Mutating a nanobody against an Actinomycetota adhesin domain-containing protein

The target is an adhesin domain-containing protein from Actinomycetota, possibly a single domain of it: MLITDIEIGKLYVEVNNGKVEVVNLKADDVFLKCCNGSASATNVEVTHVCTLDTLNGMSILEGTITKDASLEVDCENGISEVSDKKKVNCKNDGFAHYMVHCLNGKAVVK

The starting nanobody, numbered sequentially along the chain, is: EVQLVESGGGVVQPGGSLRLSCAASGFTYDPPFMYWYRQAAGIERELIASIIGDGITNYVDSVKGRFTISRDNSENTMYLQMNSLRAEDTGLYYCAAWSPLRPGSYIGYEYWGQGTLVTVSS

Folding the sequences together gives this model.
């Protein structure tokens, strides 16, 4: 069934101001960084690491993620939220890893 | 021309330690993704550790707590500190890096070193 979805092997995006959004992606590694604004990923499955890192604003991960992936969510100055559904569905020791970080603001996984 | 050169491999007894280095040169900008792979005889090369962006690291279960990947941006060098070595850690260790073709592109190249041999004698 699957035609291999490897047209995006790696994705590395940094923006200073505004939004970086990724929807419906399969990749090995994804790194989205935003200085002021938001970084979001929806239905992003990775074989290695997916990182959302916002300095001032929001980092948002939602929808389908890699099965058995580990998940780390942190906001240094502000709020971090992880839905109960995601807490139950993530394993701590999988190689696929999602990191959702925000320095000032909000880090959300739904 | 991009080059990755591994060093620091050798023969060590079980329980011992080694530190591998990967010197990177020829990159137009620092590669955002760097990796350590290893290959035991007769087995496919396996990813064991990665370091990306601002120093975010990940490891396979078999090396967690024993190996530490790190990166010195000022020297364009990546390291793998290997502690509590076991016989099953024996193999050829490869450094790899991925760099985009252009800033912001998801098309790029993956580069490989030649490997450095680690032998844990038992």

All structures and binding effects here are computed predictions, untested by experiment.

What does F33Y do in the nanobody's CDR1? The variant underperforms in silico. F33 lies against target K10, L11, Y12, D29 and F31, whereas the tyrosine version cannot be placed reliably. The site may have little tolerance for an added hydroxyl. The starting design remains the parent.

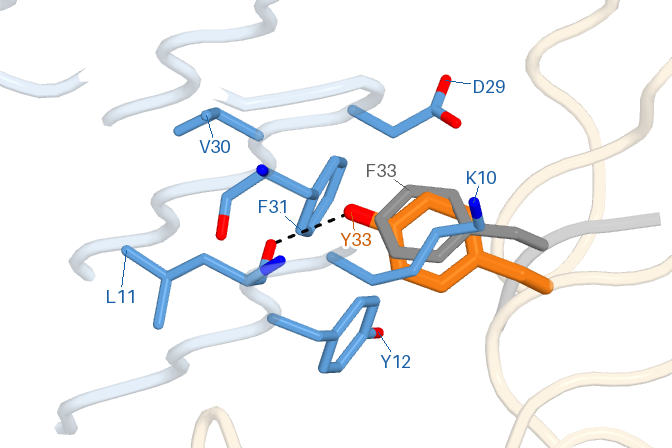
F33Y is shown with the old side chain in gray, the new one in orange, and target K10, L11, Y12, D29, V30 and F31 in blue. Each close-up shows one of several predicted models, with close polar atoms joined by dashes; the text follows the consensus of the predictions, so the two can differ.

How does Y35R fare? By the model, it is far less likely to bind. The parent's Y35 hydrogen-bonds to target K10 and D29, and with arginine no dependable complex emerges. Arginine could in principle pair with D29, but repulsion from K10 may outweigh that.

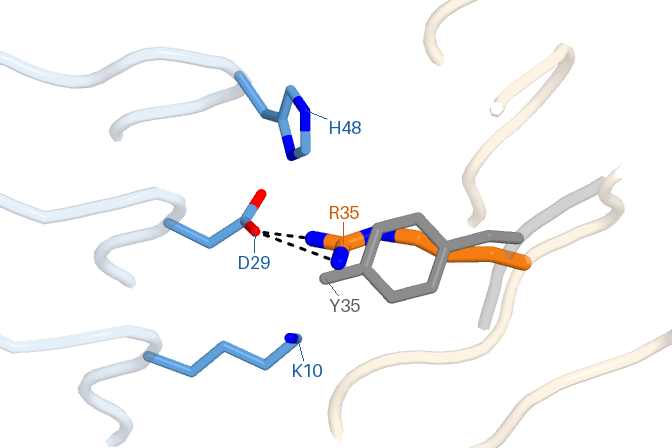
Y35R is shown with target K10, D29 and H48.

What follows from W98D in CDR3? The modelled interface deteriorates sharply. W98 rests against target K10, and the mutant's position is uncertain. Although aspartate offers the opposite charge, this lysine may be better served by a broad ring along its side chain.

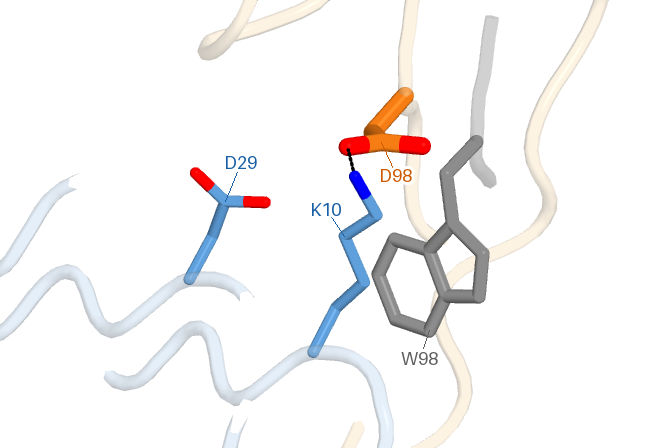
W98D appears beside target K10 and D29.

What about N58V/Y106G? The pair underperforms in silico. In the parent, N58 touches target V49 and hydrogen-bonds to the backbone of target F95, while Y106 meets target I8. The variant has no trustworthy placement, and this round cannot separate the two mutations.

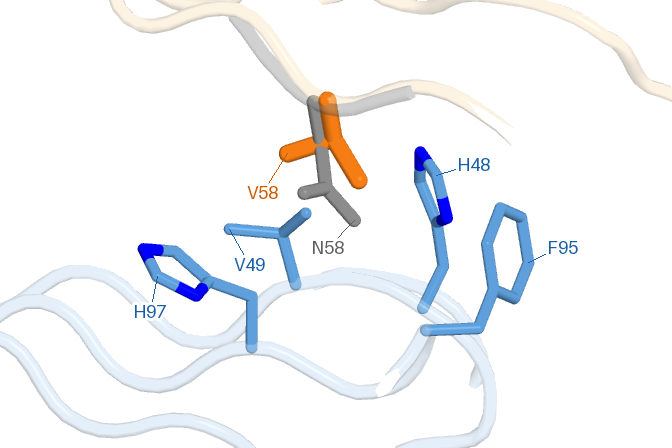
N58V is drawn with target H48, V49, F95 and H97.

And Y106A alone? The model rates it less likely to bind. Alanine removes the ring that covers target I8, leaving the binding geometry unresolved. That hydrophobic contact seems useful, and its loss could also account for the previous round.

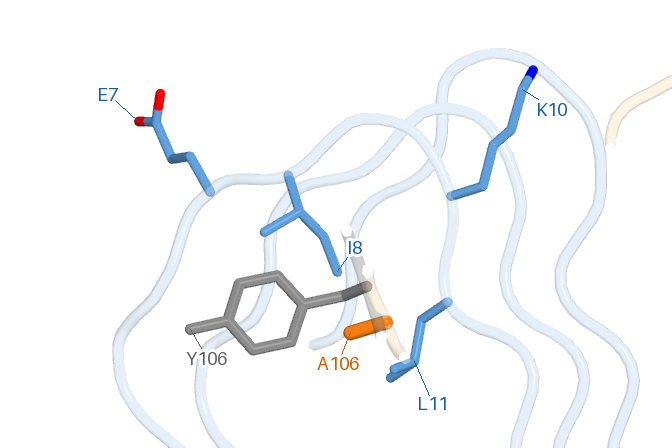
Y106A is shown with target E7, I8, K10 and L11.

How does P32I in CDR1 compare? It performs about the same in silico and is not kept. Isoleucine retains proline's contact with target Y12 and adds target F31. Elsewhere, binder W98 gains target Y12 and binder Y106 gains target L11, while binder F33 loses Y12. Extra contacts alone need not make a better design.

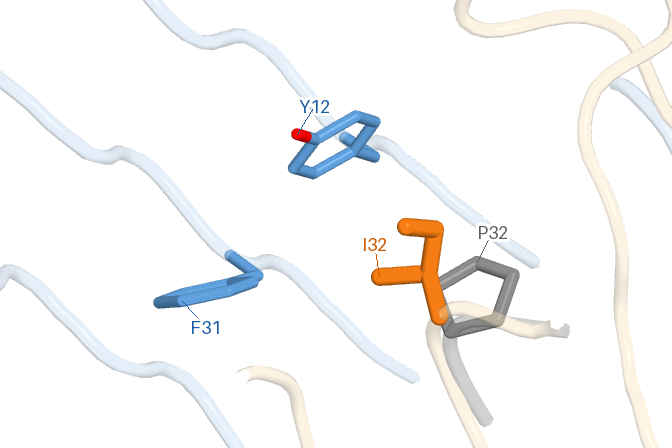
P32I appears with target Y12 and F31.

What happens with N58Y in CDR2? Predicted binding is essentially unchanged, so the parent stays. Tyrosine still touches target V49 and reaches target H97, but gives up the hydrogen bond to the target's F95 backbone. The gain and loss may cancel.

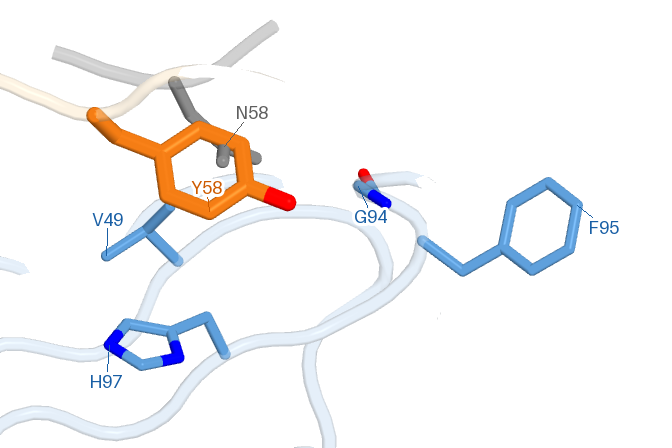
N58Y is drawn with target V49, G94, F95 and H97.

Where does W98L/Y106S lead? It underperforms badly in silico. The CDR3 rings that meet target K10 and I8 both give way to smaller side chains, and no convincing arrangement is found. This fits the earlier losses at both positions, though leucine's own effect is not isolated.

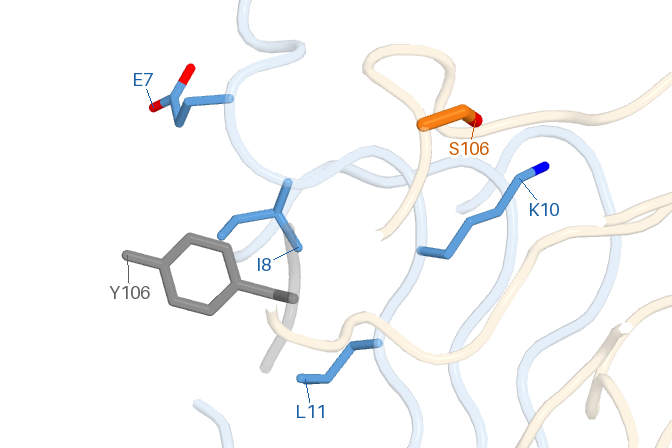
Y106S, with the variant laid onto the parent's pose, is shown with target E7, I8, K10 and L11.

What is the effect of F33L/D54G? Binding becomes far less likely, by the model. The mutations remove the binder's ring from the patch around target K10 and F31, along with the acid that forms a salt bridge to target K33. The new contacts cannot be read reliably, and either change could be responsible.

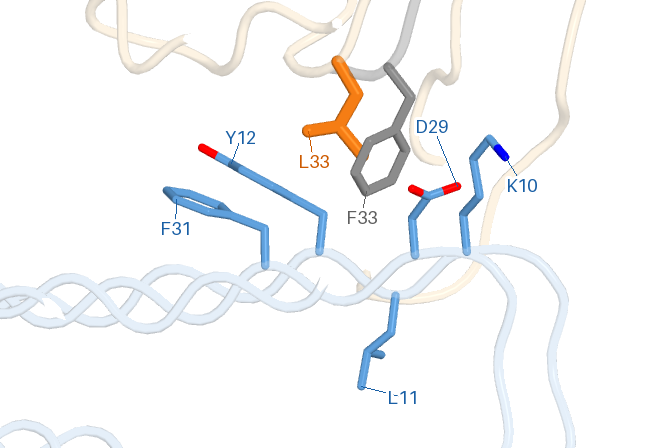
F33L appears with target K10, L11, Y12, D29 and F31.

How does CDR2 respond to I56F/N58V? The modelled interface improves, and this variant becomes the parent. I56 touches target F31 and T51; phenylalanine keeps both and extends to target D53, M99 and H101. V58 holds on to target V49 and trades the F95 backbone bond for contact with target H97, while binder S50 gains a hydrogen bond to target H48. Broader nonpolar coverage of the target's strands plausibly helps, but the credit belongs to the pair.

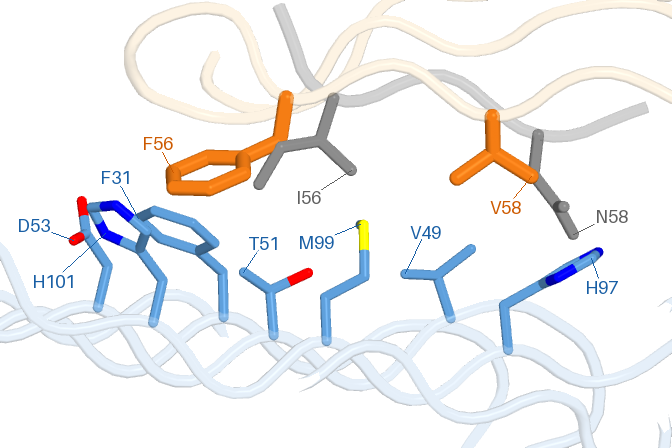
I56F/N58V is shown with target F31, V49, T51, D53, H97, M99 and H101.

What does I107E do in CDR3? It outperforms the parent in silico and is carried forward. Neither isoleucine nor glutamate makes a lasting contact with the target, so the contacts do not explain the gain.

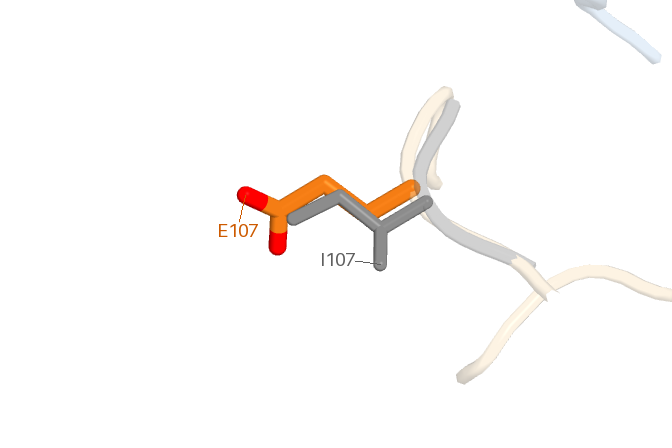
I107E is shown with no target residue near enough to draw.

What comes of S50F/D54G? The modelled interface deteriorates severely. The parent's S50 only grazes target H48, while its D54 pairs with target K33 but sits near the like-charged target D53. The variant cannot be positioned with confidence. Phenylalanine may crowd the interface, although D54G could also contribute.

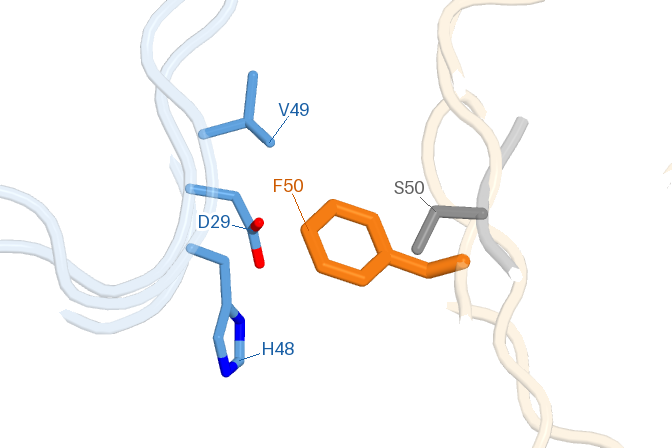
S50F is drawn with target D29, H48 and V49.

How about V58E/E107I? This design is less likely to bind, by the model. Glutamate touches target V49 and H97 as valine does, but binder I52 loses V49, and binder D61 no longer sits close to the like-charged target D93. A charge beside V49 may be unfavorable, yet undoing I107E could explain the decline by itself.

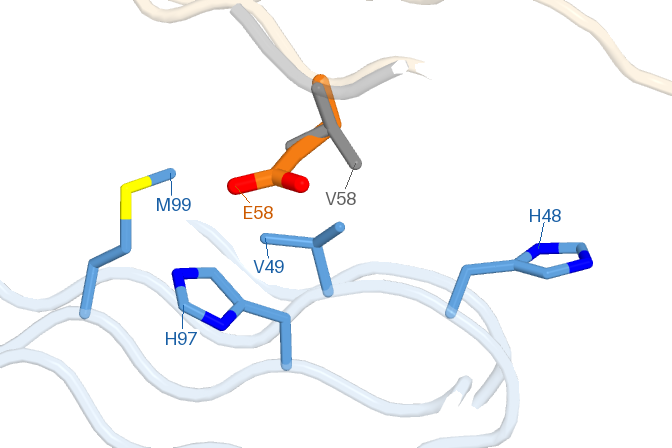
V58E appears with target H48, V49, H97 and M99.

What does G55R do in CDR2? It outperforms the parent by a wide margin in silico and takes its place. Glycine has no consistent partner, whereas arginine forms salt bridges with target D53 and E76 and a hydrogen bond to target H101. Its long, positive side chain appears well matched to this acidic patch. Binder D54 loses both its bridge to target K33 and its awkward proximity to target D53, and binder F33 exchanges target Y12 for V30.

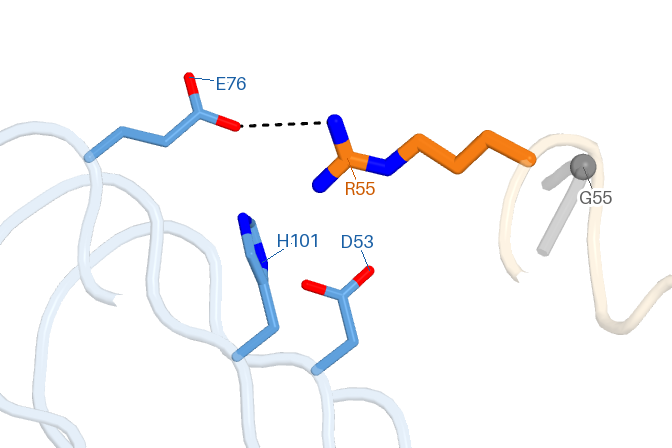
G55R is shown with target D53, E76 and H101.

What happens with F33R/I52G? The model finds it far less likely to bind. The parent's F33 contacts target K10, L11, D29, V30 and F31, and its I52 spans target F31, V49 and T51. With a charge at one position and no side chain at the other, no clear binding mode remains. Lost hydrophobic packing is a likely cause, though each mutation's share is unknown.

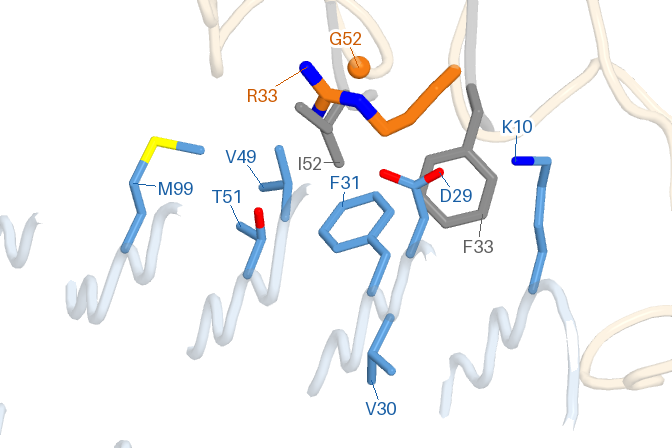
F33R/I52G, laid onto the parent's pose, is drawn with target K10, D29, V30, F31, V49, T51 and M99.

How does F33I fare? The modelled interface deteriorates greatly. Of phenylalanine's partners, isoleucine keeps only target D29, and binder Y35 loses its hydrogen bond to target K10. Being hydrophobic seems insufficient here; the ring's reach and flat shape probably matter too.

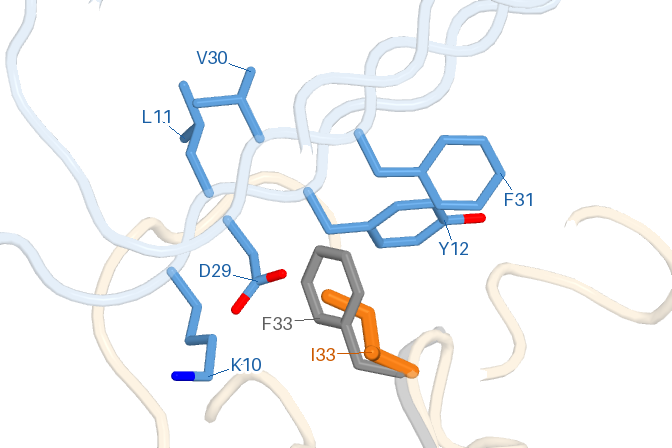
F33I appears with target K10, L11, Y12, D29, V30 and F31.

The best design overall carries G55R/I56F/N58V/I107E and, by the model, is far more likely to bind than the start, with a confidently predicted interface: EVQLVESGGGVVQPGGSLRLSCAASGFTYDPPFMYWYRQAAGIERELIASIIGDRFTVYVDSVKGRFTISRDNSENTMYLQMNSLRAEDTGLYYCAAWSPLRPGSYEGYEYWGQGTLVTVSS

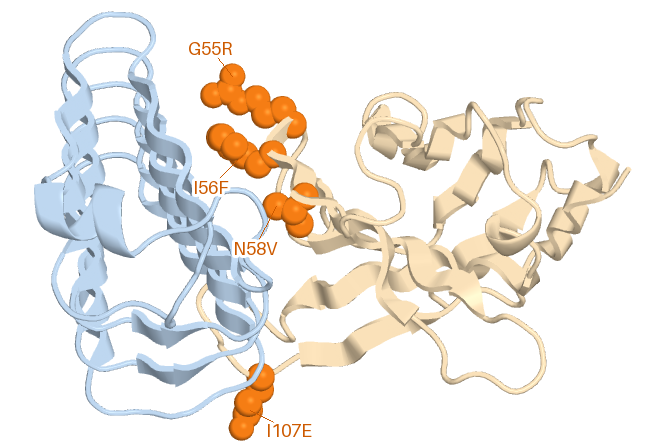
The whole final complex shows the target in pale blue and the binder in pale orange, with the G55R/I56F/N58V/I107E side chains as orange spheres.

The predictions favor a binder that surrounds target K10 with aromatic side chains: F33 reaching across to target F31, Y35 hydrogen-bonding to target K10 and D29, and W98 against the lysine, with Y106 covering target I6 and I8 nearby. In CDR2, they favor arginine at 55 facing target D53 and E76, and the nonpolar set I52, F56 and V58 over the target strands bearing V49, T51, H97 and M99. Glutamate is preferred to isoleucine at binder position 107, for reasons the contacts leave open.

They argue against replacing binder F33, even with tyrosine or isoleucine, against exchanging Y35 for arginine or W98 for aspartate, and against shrinking Y106. Bulk at binder position 50, glycine at 52 or 54, and an acid at 58 also call for caution, though each appears only alongside another mutation.